The target was a VRR-NUC domain-containing protein, with the sequence MALPGGKAISTVRINMAEPIIRESKVEKRCCEYAQGRGWWVSKFTAPGKKAVPDRVLIRGGIVLFIEFKRPGEEPTAQQYHRHKEMRKAGANVTWVDNFADFKNYIIAFE

The starting nanobody, numbered sequentially along its chain, was QVQLVESGGGLVQPGGSLRLSCAASGFTFSDEWMYWVRQAPGKGPEWLSHMNPDGGAKKYTDSVKGRFTISRDNAKNTLYLQMNSLKPDDTAVYYCVALDERSGAKFYWGQGTQVTVSS

In silico complex, binder last:
Amino acid sequence: MALPGGKAISTVRINMAEPIIRESKVEKRCCEYAQGRGWWVSKFTAPGKKAVPDRVLIRGGIVLFIEFKRPGEEPTAQQYHRHKEMRKAGANVTWVDNFADFKNYIIAFE
Amino acid sequence: QVQLVESGGGLVQPGGSLRLSCAASGFTFSDEWMYWVRQAPGKGPEWLSHMNPDGGAKKYTDSVKGRFTISRDNAKNTLYLQMNSLKPDDTAVYYCVALDERSGAKFYWGQGTQVTVSS
Repeated sequence: MALPGGKAISTVRINMAEPIIRESKVEKRCCEYAQGRGWWVSKFTAPGKKAVPDRVLIRGGIVLFIEFKRPGEEPTAQQYHRHKEMRKAGANVTWVDNFADFKNYIIAFE
Repeated sequence: QVQLVESGGGLVQPGGSLRLSCAASGFTFSDEWMYWVRQAPGKGPEWLSHMNPDGGAKKYTDSVKGRFTISRDNAKNTLYLQMNSLKPDDTAVYYCVALDERSGAKFYWGQGTQVTVSS
């Protein structure tokens, strides 16, 4: 779709060849930062349990579970319930929608 | 509005004991992880201990393990730190810190209480 030497009136059709990326830019930046500080970072799943946090982070015997949201989003009611359940069982669980809060949180456990 | 008010600090001789209290208001205390943090003169904050909402999980940094005990009374919205076998190196301002679950990973700090361990 090249328009050399010509002005296109409407070439605004964007090919949707790439899949929709579910991982937010916040999550990617946070995970890369944590990895650079020596945290082991992985996606977290729990077969048979819905709404678990997105990631588990491990360093020096400390295990953190973190749900990542787009800026301005909050966890769903089901996620809040699951997080509360896991916290009562002794897990370090929280959520973030921005890098600054994430940075402050993981540093508190280093 | 979250408020955390520490008390129980003071001057104590090496080997002595103190019990710090933190009165909490403005959030559902029984739902939240709670933390003790201290800051000695000229040093950065040291995260000493934390515990989960029902008290079943507690963690301590190595420098205080075996000497300090974190506890909470959810009926009184109060967090405690029992400090035994105090050393001059324990001299610091001690802060009560909370996460507000609805705000995510945001920490709220009290004003602090001074602990001084000196002959």

The site centered on a target strand carrying Thr94 and Trp95 and a helix carrying Asp101, Tyr105, Ala108 and Phe109, with Tyr80 and Arg87 to one side. The nanobody's CDR3 lay against both strand and helix, while CDR1, CDR2 and framework Trp47 made further contacts. Nothing was measured: every structure and outcome here came from prediction. Each mutant was made from, and compared with, the parent, meaning the best design up to that point.

Ala105Asn, in CDR3, was predicted to bind much more weakly. The alanine had rested against target Thr94 and Tyr105 while its backbone hydrogen-bonded to Thr94 and Trp95. The mutant could not be placed reliably, and a larger, polar side chain may have been a poor fit for that close approach.

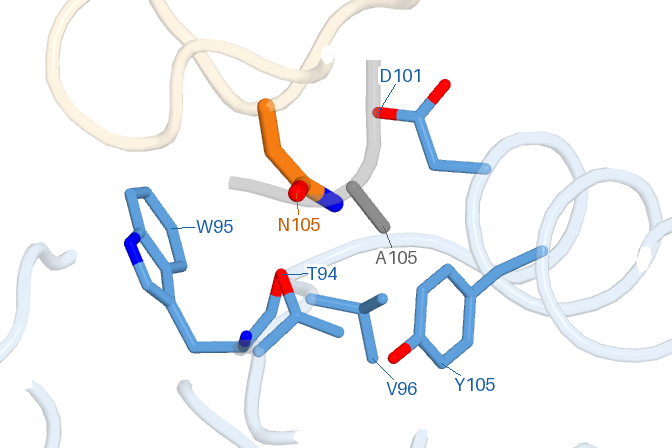
Ala105Asn laid onto the parent's pose near target Thr94, Trp95 and Tyr105, with the old side chain gray, the new one orange and target residues blue. Dashes in these pictures mark polar contacts in a single prediction; the text counts only contacts that most of the models share.

Gly104Ser, one residue earlier, lowered computed binding. Glycine had only grazed target Thr94 and Trp95, whereas serine lay against Trp95 and Val96 and hydrogen-bonded to Asp97 and Asp101. However, binder Ala105 lost its contacts with Thr94, suggesting that the new bonds came at the expense of the loop's seating.

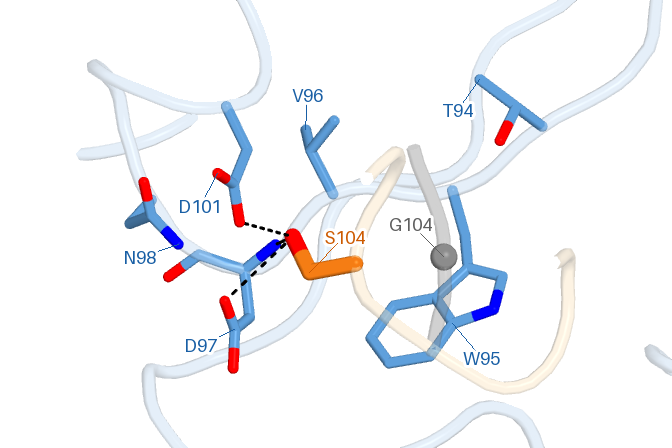
Gly104Ser beside target Trp95, Val96, Asp97 and Asp101.

Gly104Val + Ala105Leu gave a large predicted loss. Two small residues beside the target strand became branched hydrophobic ones, and no dependable complex emerged. Crowding was plausible, though neither change could be blamed individually.

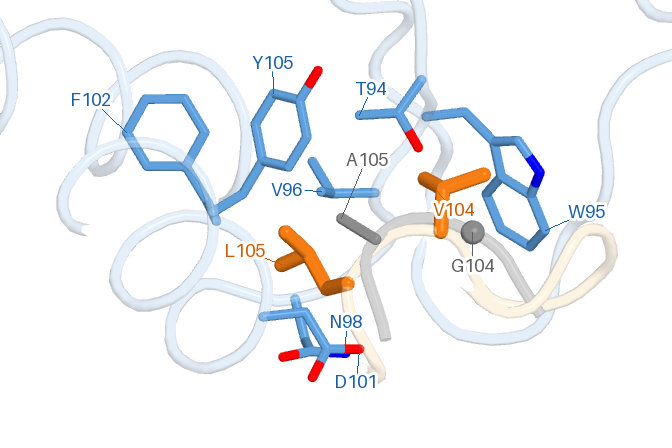
Gly104Val + Ala105Leu laid onto the parent's pose near target Thr94, Trp95 and Tyr105.

With Ala105Gly, the nanobody was far less likely to bind, by the model, and its placement was uncertain. Glycine removed the methyl group beside target Thr94 and Tyr105 and would also loosen the backbone. Since asparagine had fared badly too, the position seemed to need alanine's particular size and shape.

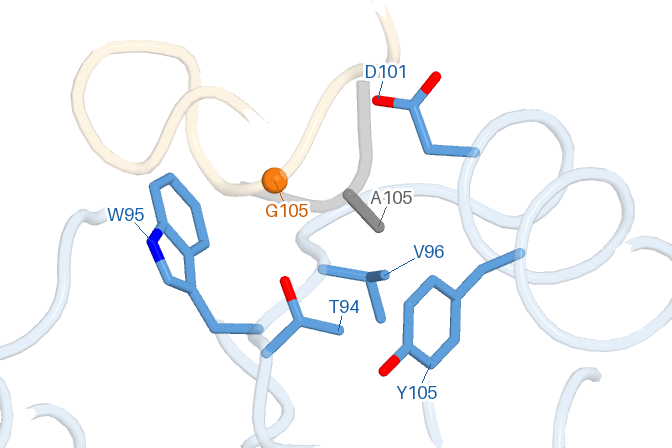
Ala105Gly laid onto the parent's pose near target Thr94, Trp95 and Tyr105.

Pro53Tyr + Gly104Ile was predicted to weaken binding sharply. Pro53, in CDR2, had only brushed target Arg87, and Gly104 had been similarly close to the strand. Both became bulky, and with no trustworthy structure their effects could not be separated.

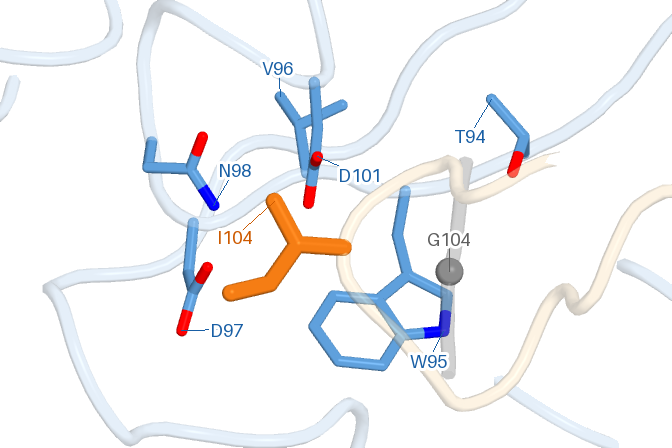
Gly104Ile laid onto the parent's pose near target Thr94, Trp95 and Asp101.

Computed binding went down with Phe107Tyr. This CDR3 ring had lain against Tyr105 and Ala108 of the target helix. Tyrosine kept those contacts, reached Asn104 and hydrogen-bonded to the Tyr105 backbone, so the contacts did not explain the loss. Shielding a hydroxyl from water may have cost more than the bond repaid.

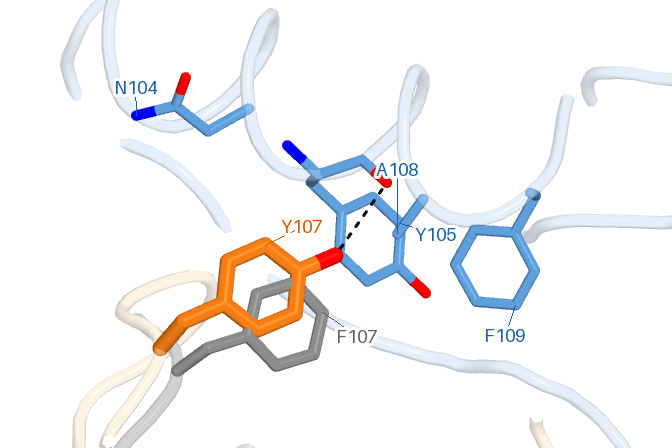
Phe107Tyr beside target Asn104, Tyr105 and Ala108.

Gly104Asn was predicted to bind more weakly. An amide side chain was added where glycine had skimmed target Thr94 and Trp95, and the resulting pose was too uncertain to interpret. As with serine, the loop may have missed glycine's compactness or backbone freedom.

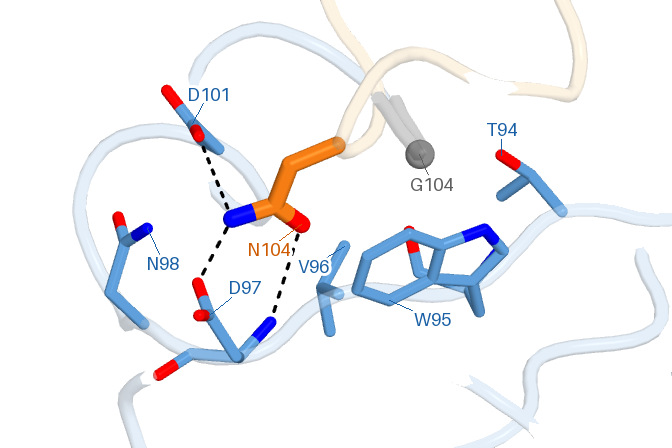
Gly104Asn near target Thr94, Trp95, Asp97 and Asp101.

Glu101Gln, in CDR3, produced a predicted gain and became the new parent. Glutamate had formed a salt bridge with target Arg87 and a backbone hydrogen bond to Trp95. In a shifted pose, glutamine lay against target Asn92 and Tyr105, hydrogen-bonded to Tyr105, and bonded to Thr94 through its backbone. Binder Tyr35 and His50 lost touch with target Phe109. A neutral amide, which both donates and accepts hydrogen bonds, probably suited the space between strand and helix better than a charge would.

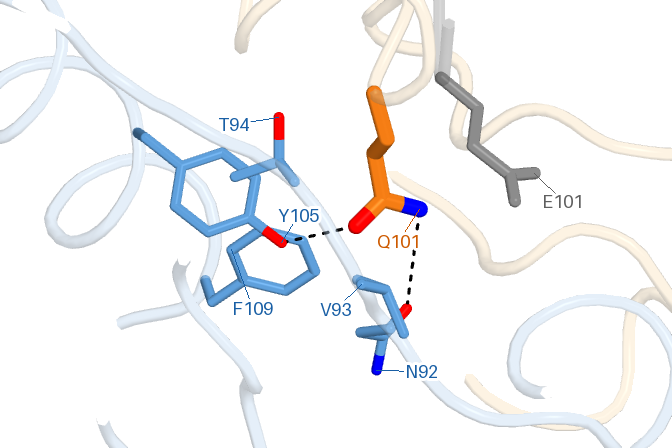
Glu101Gln near target Asn92, Thr94 and Tyr105, with the old binder laid onto the new pose.

Arg102Ala was predicted to strengthen binding further and was also carried forward. In the shifted pose, this CDR3 arginine had leaned against target Arg87. Alanine gave up that contact but kept the backbone hydrogen bond to target Trp95. The likely benefit was separating two positive charges while preserving the main-chain interaction.

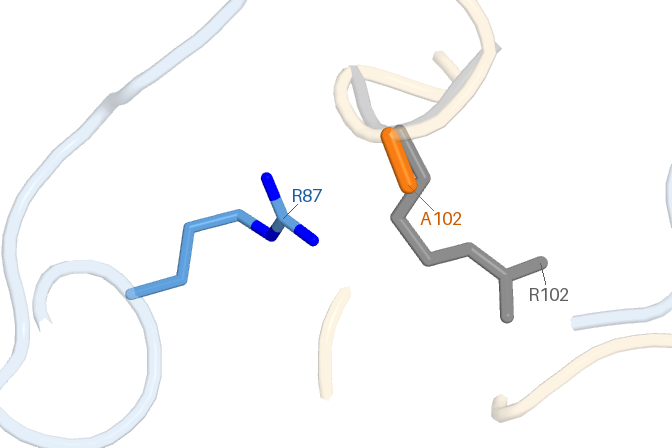
Arg102Ala beside target Arg87.

Gly104Arg sent computed binding down steeply. Where glycine had made only glancing contacts, arginine lay against target Trp95 and formed salt bridges with Asp97 and Asp101. Binder Lys106 lost its own bridge to Asp101, so the arginine partly replaced an existing interaction. Again, a side chain here appeared to disturb its neighbors despite finding partners.

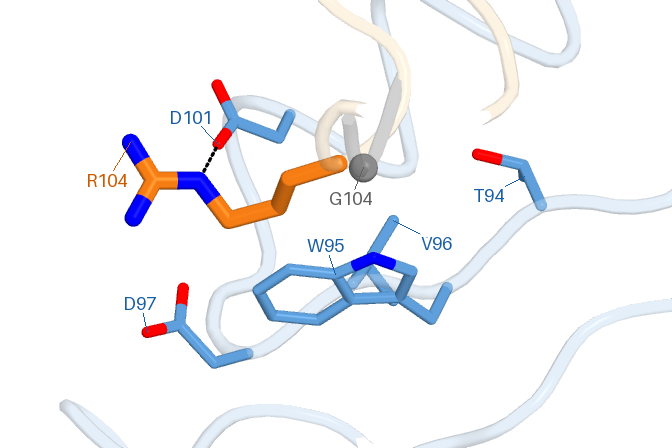
Gly104Arg beside target Trp95, Asp97 and Asp101.

Asp100Thr + Ser103Gly, both in CDR3, made the nanobody less likely to bind, by the model. Aspartate had no lasting target contact, threonine only brushed Thr94 and Tyr105, and position 103 stayed marginally in touch with target Trp95. The pose moved, bringing binder Trp47 and Phe107 to target Gly5 and Val12 and giving binder Ala105 a backbone bond to Trp95. Meanwhile, CDR1 residues Trp33 and Tyr35 lost hydrogen bonds to target Asn92 and Ala108. Either change might have reshaped the loop.

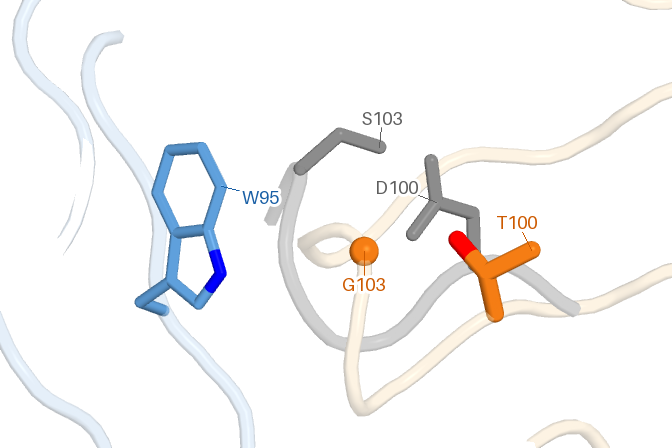
Asp100Thr + Ser103Gly near target Trp95, with the old binder laid onto the new pose.

For Gly26Tyr + Ala105His, the predicted loss was large. Position 26, in CDR1, made no sustained target contact with either residue. Histidine kept the backbone bond to target Thr94 and hydrogen-bonded to Trp95 and Asp101, but it lost alanine's snug contact with Thr94 and the pose shifted. That fitted the earlier sensitivity of position 105, although the two changes were not separated.

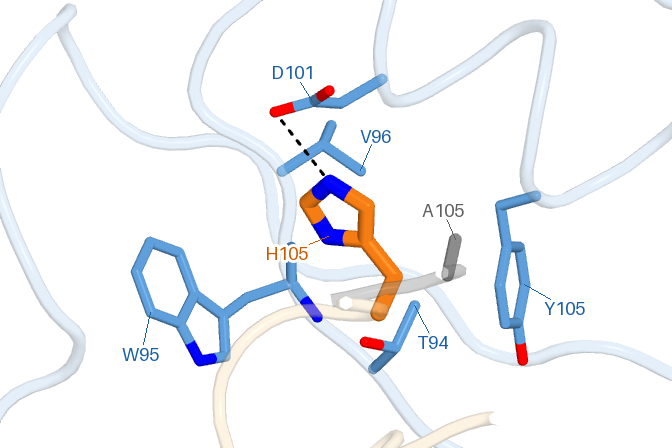
Ala105His beside target Thr94, Trp95, Val96, Asp101 and Tyr105.

Phe107Val was predicted to bind far more weakly. The ring had covered target Asn104 and Ala108, whereas valine held no persistent contact. The binder shifted, and its Gln101 gained contacts with target Val93, evidently without compensating. Valine was hydrophobic but apparently too short to reach the helix.

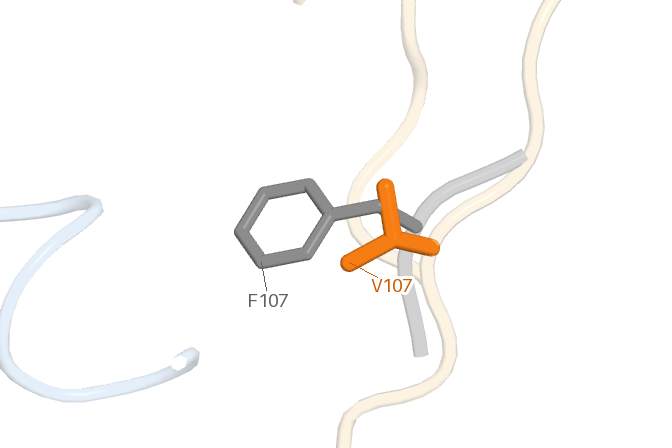
Phe107Val with the old binder laid onto the new pose and no target residue near enough to draw.

Thr28Val left computed binding essentially unchanged, and the parent was kept. Neither side chain at this CDR1 position engaged the target consistently, so exchanging a hydroxyl for a methyl presumably had little to act on.

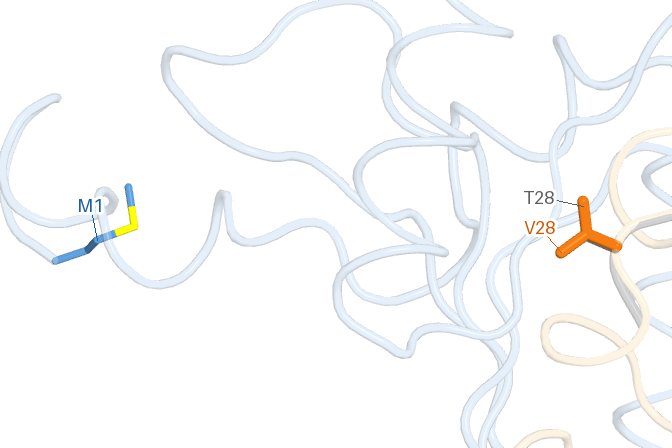
Thr28Val near target Met1.

Lys59Arg + Phe107Asn caused a steep drop in computed binding and gave no reliable structure. Lys59, in CDR2, had touched target Glu110 and hydrogen-bonded to its backbone, while Phe107 had rested on the helix. Losing the ring was the likelier cause, given the valine result, but arginine was never tested alone.

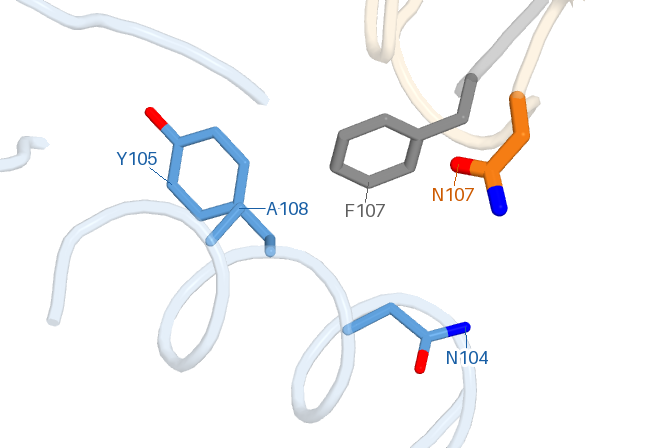
Phe107Asn laid onto the parent's pose near target Asn104, Tyr105 and Ala108.

Trp33Asn + Tyr35Phe, in CDR1, was predicted to bind more tightly and was kept. The smaller asparagine retained tryptophan's hydrogen bond to target Asn92 and its contact with Phe109. Phenylalanine gave up tyrosine's hydrogen bond to the target Ala108 backbone but lay against both Ala108 and Phe109. Binder Trp47, His50 and Lys59 also gained contacts with target Ala108, Phe109 and Ile62, respectively. Together, the changes may have let this face settle closer around the hydrophobic end of the helix, though neither could be credited alone.

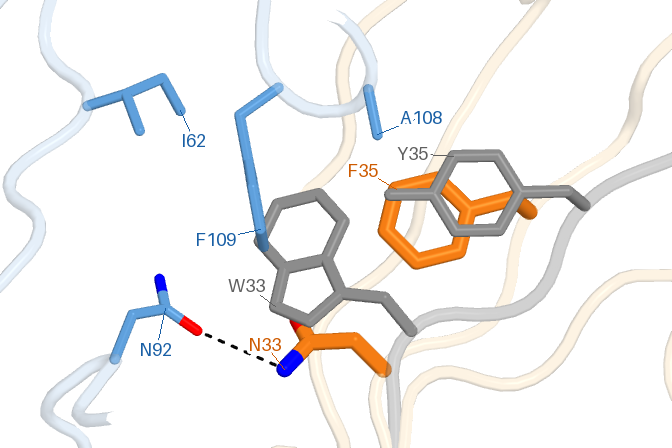
Trp33Asn + Tyr35Phe beside target Ile62, Asn92, Ala108 and Phe109.

The best design overall carried Trp33Asn + Tyr35Phe + Glu101Gln + Arg102Ala. It was predicted to bind much more tightly than the starting nanobody, with a confidently modelled interface, and its sequence was QVQLVESGGGLVQPGGSLRLSCAASGFTFSDENMFWVRQAPGKGPEWLSHMNPDGGAKKYTDSVKGRFTISRDNAKNTLYLQMNSLKPDDTAVYYCVALDQASGAKFYWGQGTQVTVSS

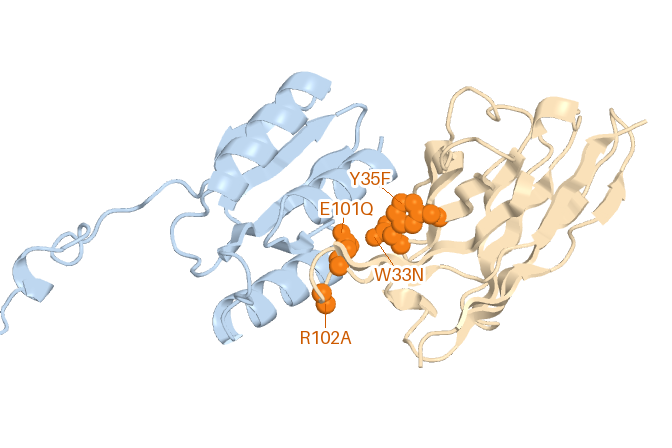
The final complex, with the target pale blue, the binder pale orange and side chains that differ from the start as orange spheres.

The predictions favored a binder that held the target strand through CDR3 and covered the neighboring helix with mostly nonpolar side chains. Along the strand, that meant a neutral amide at binder position 101, bonding to target Asn92, Val93 and Tyr105, and alanines at 102 and 105, whose backbones bonded to Trp95 and Thr94. Glycine was preferred at binder position 104. On the helix, binder Phe107 covered Asn104, Tyr105 and Ala108, while binder Leu99, Phe35, Trp47 and His50 gathered around Ala108 and Phe109. Binder Asn33 and Lys106 supplied polar links to target Asn92 and Asp101.

The model disfavored an arginine at binder position 102 facing target Arg87, every side chain tried at 104, every departure from alanine tried at 105, and a shorter or more polar residue at 107. Extra hydrogen bonds and salt bridges repeatedly accompanied weaker predicted binding, so preserving the close fit of CDR3 appeared to matter more than adding polar contacts.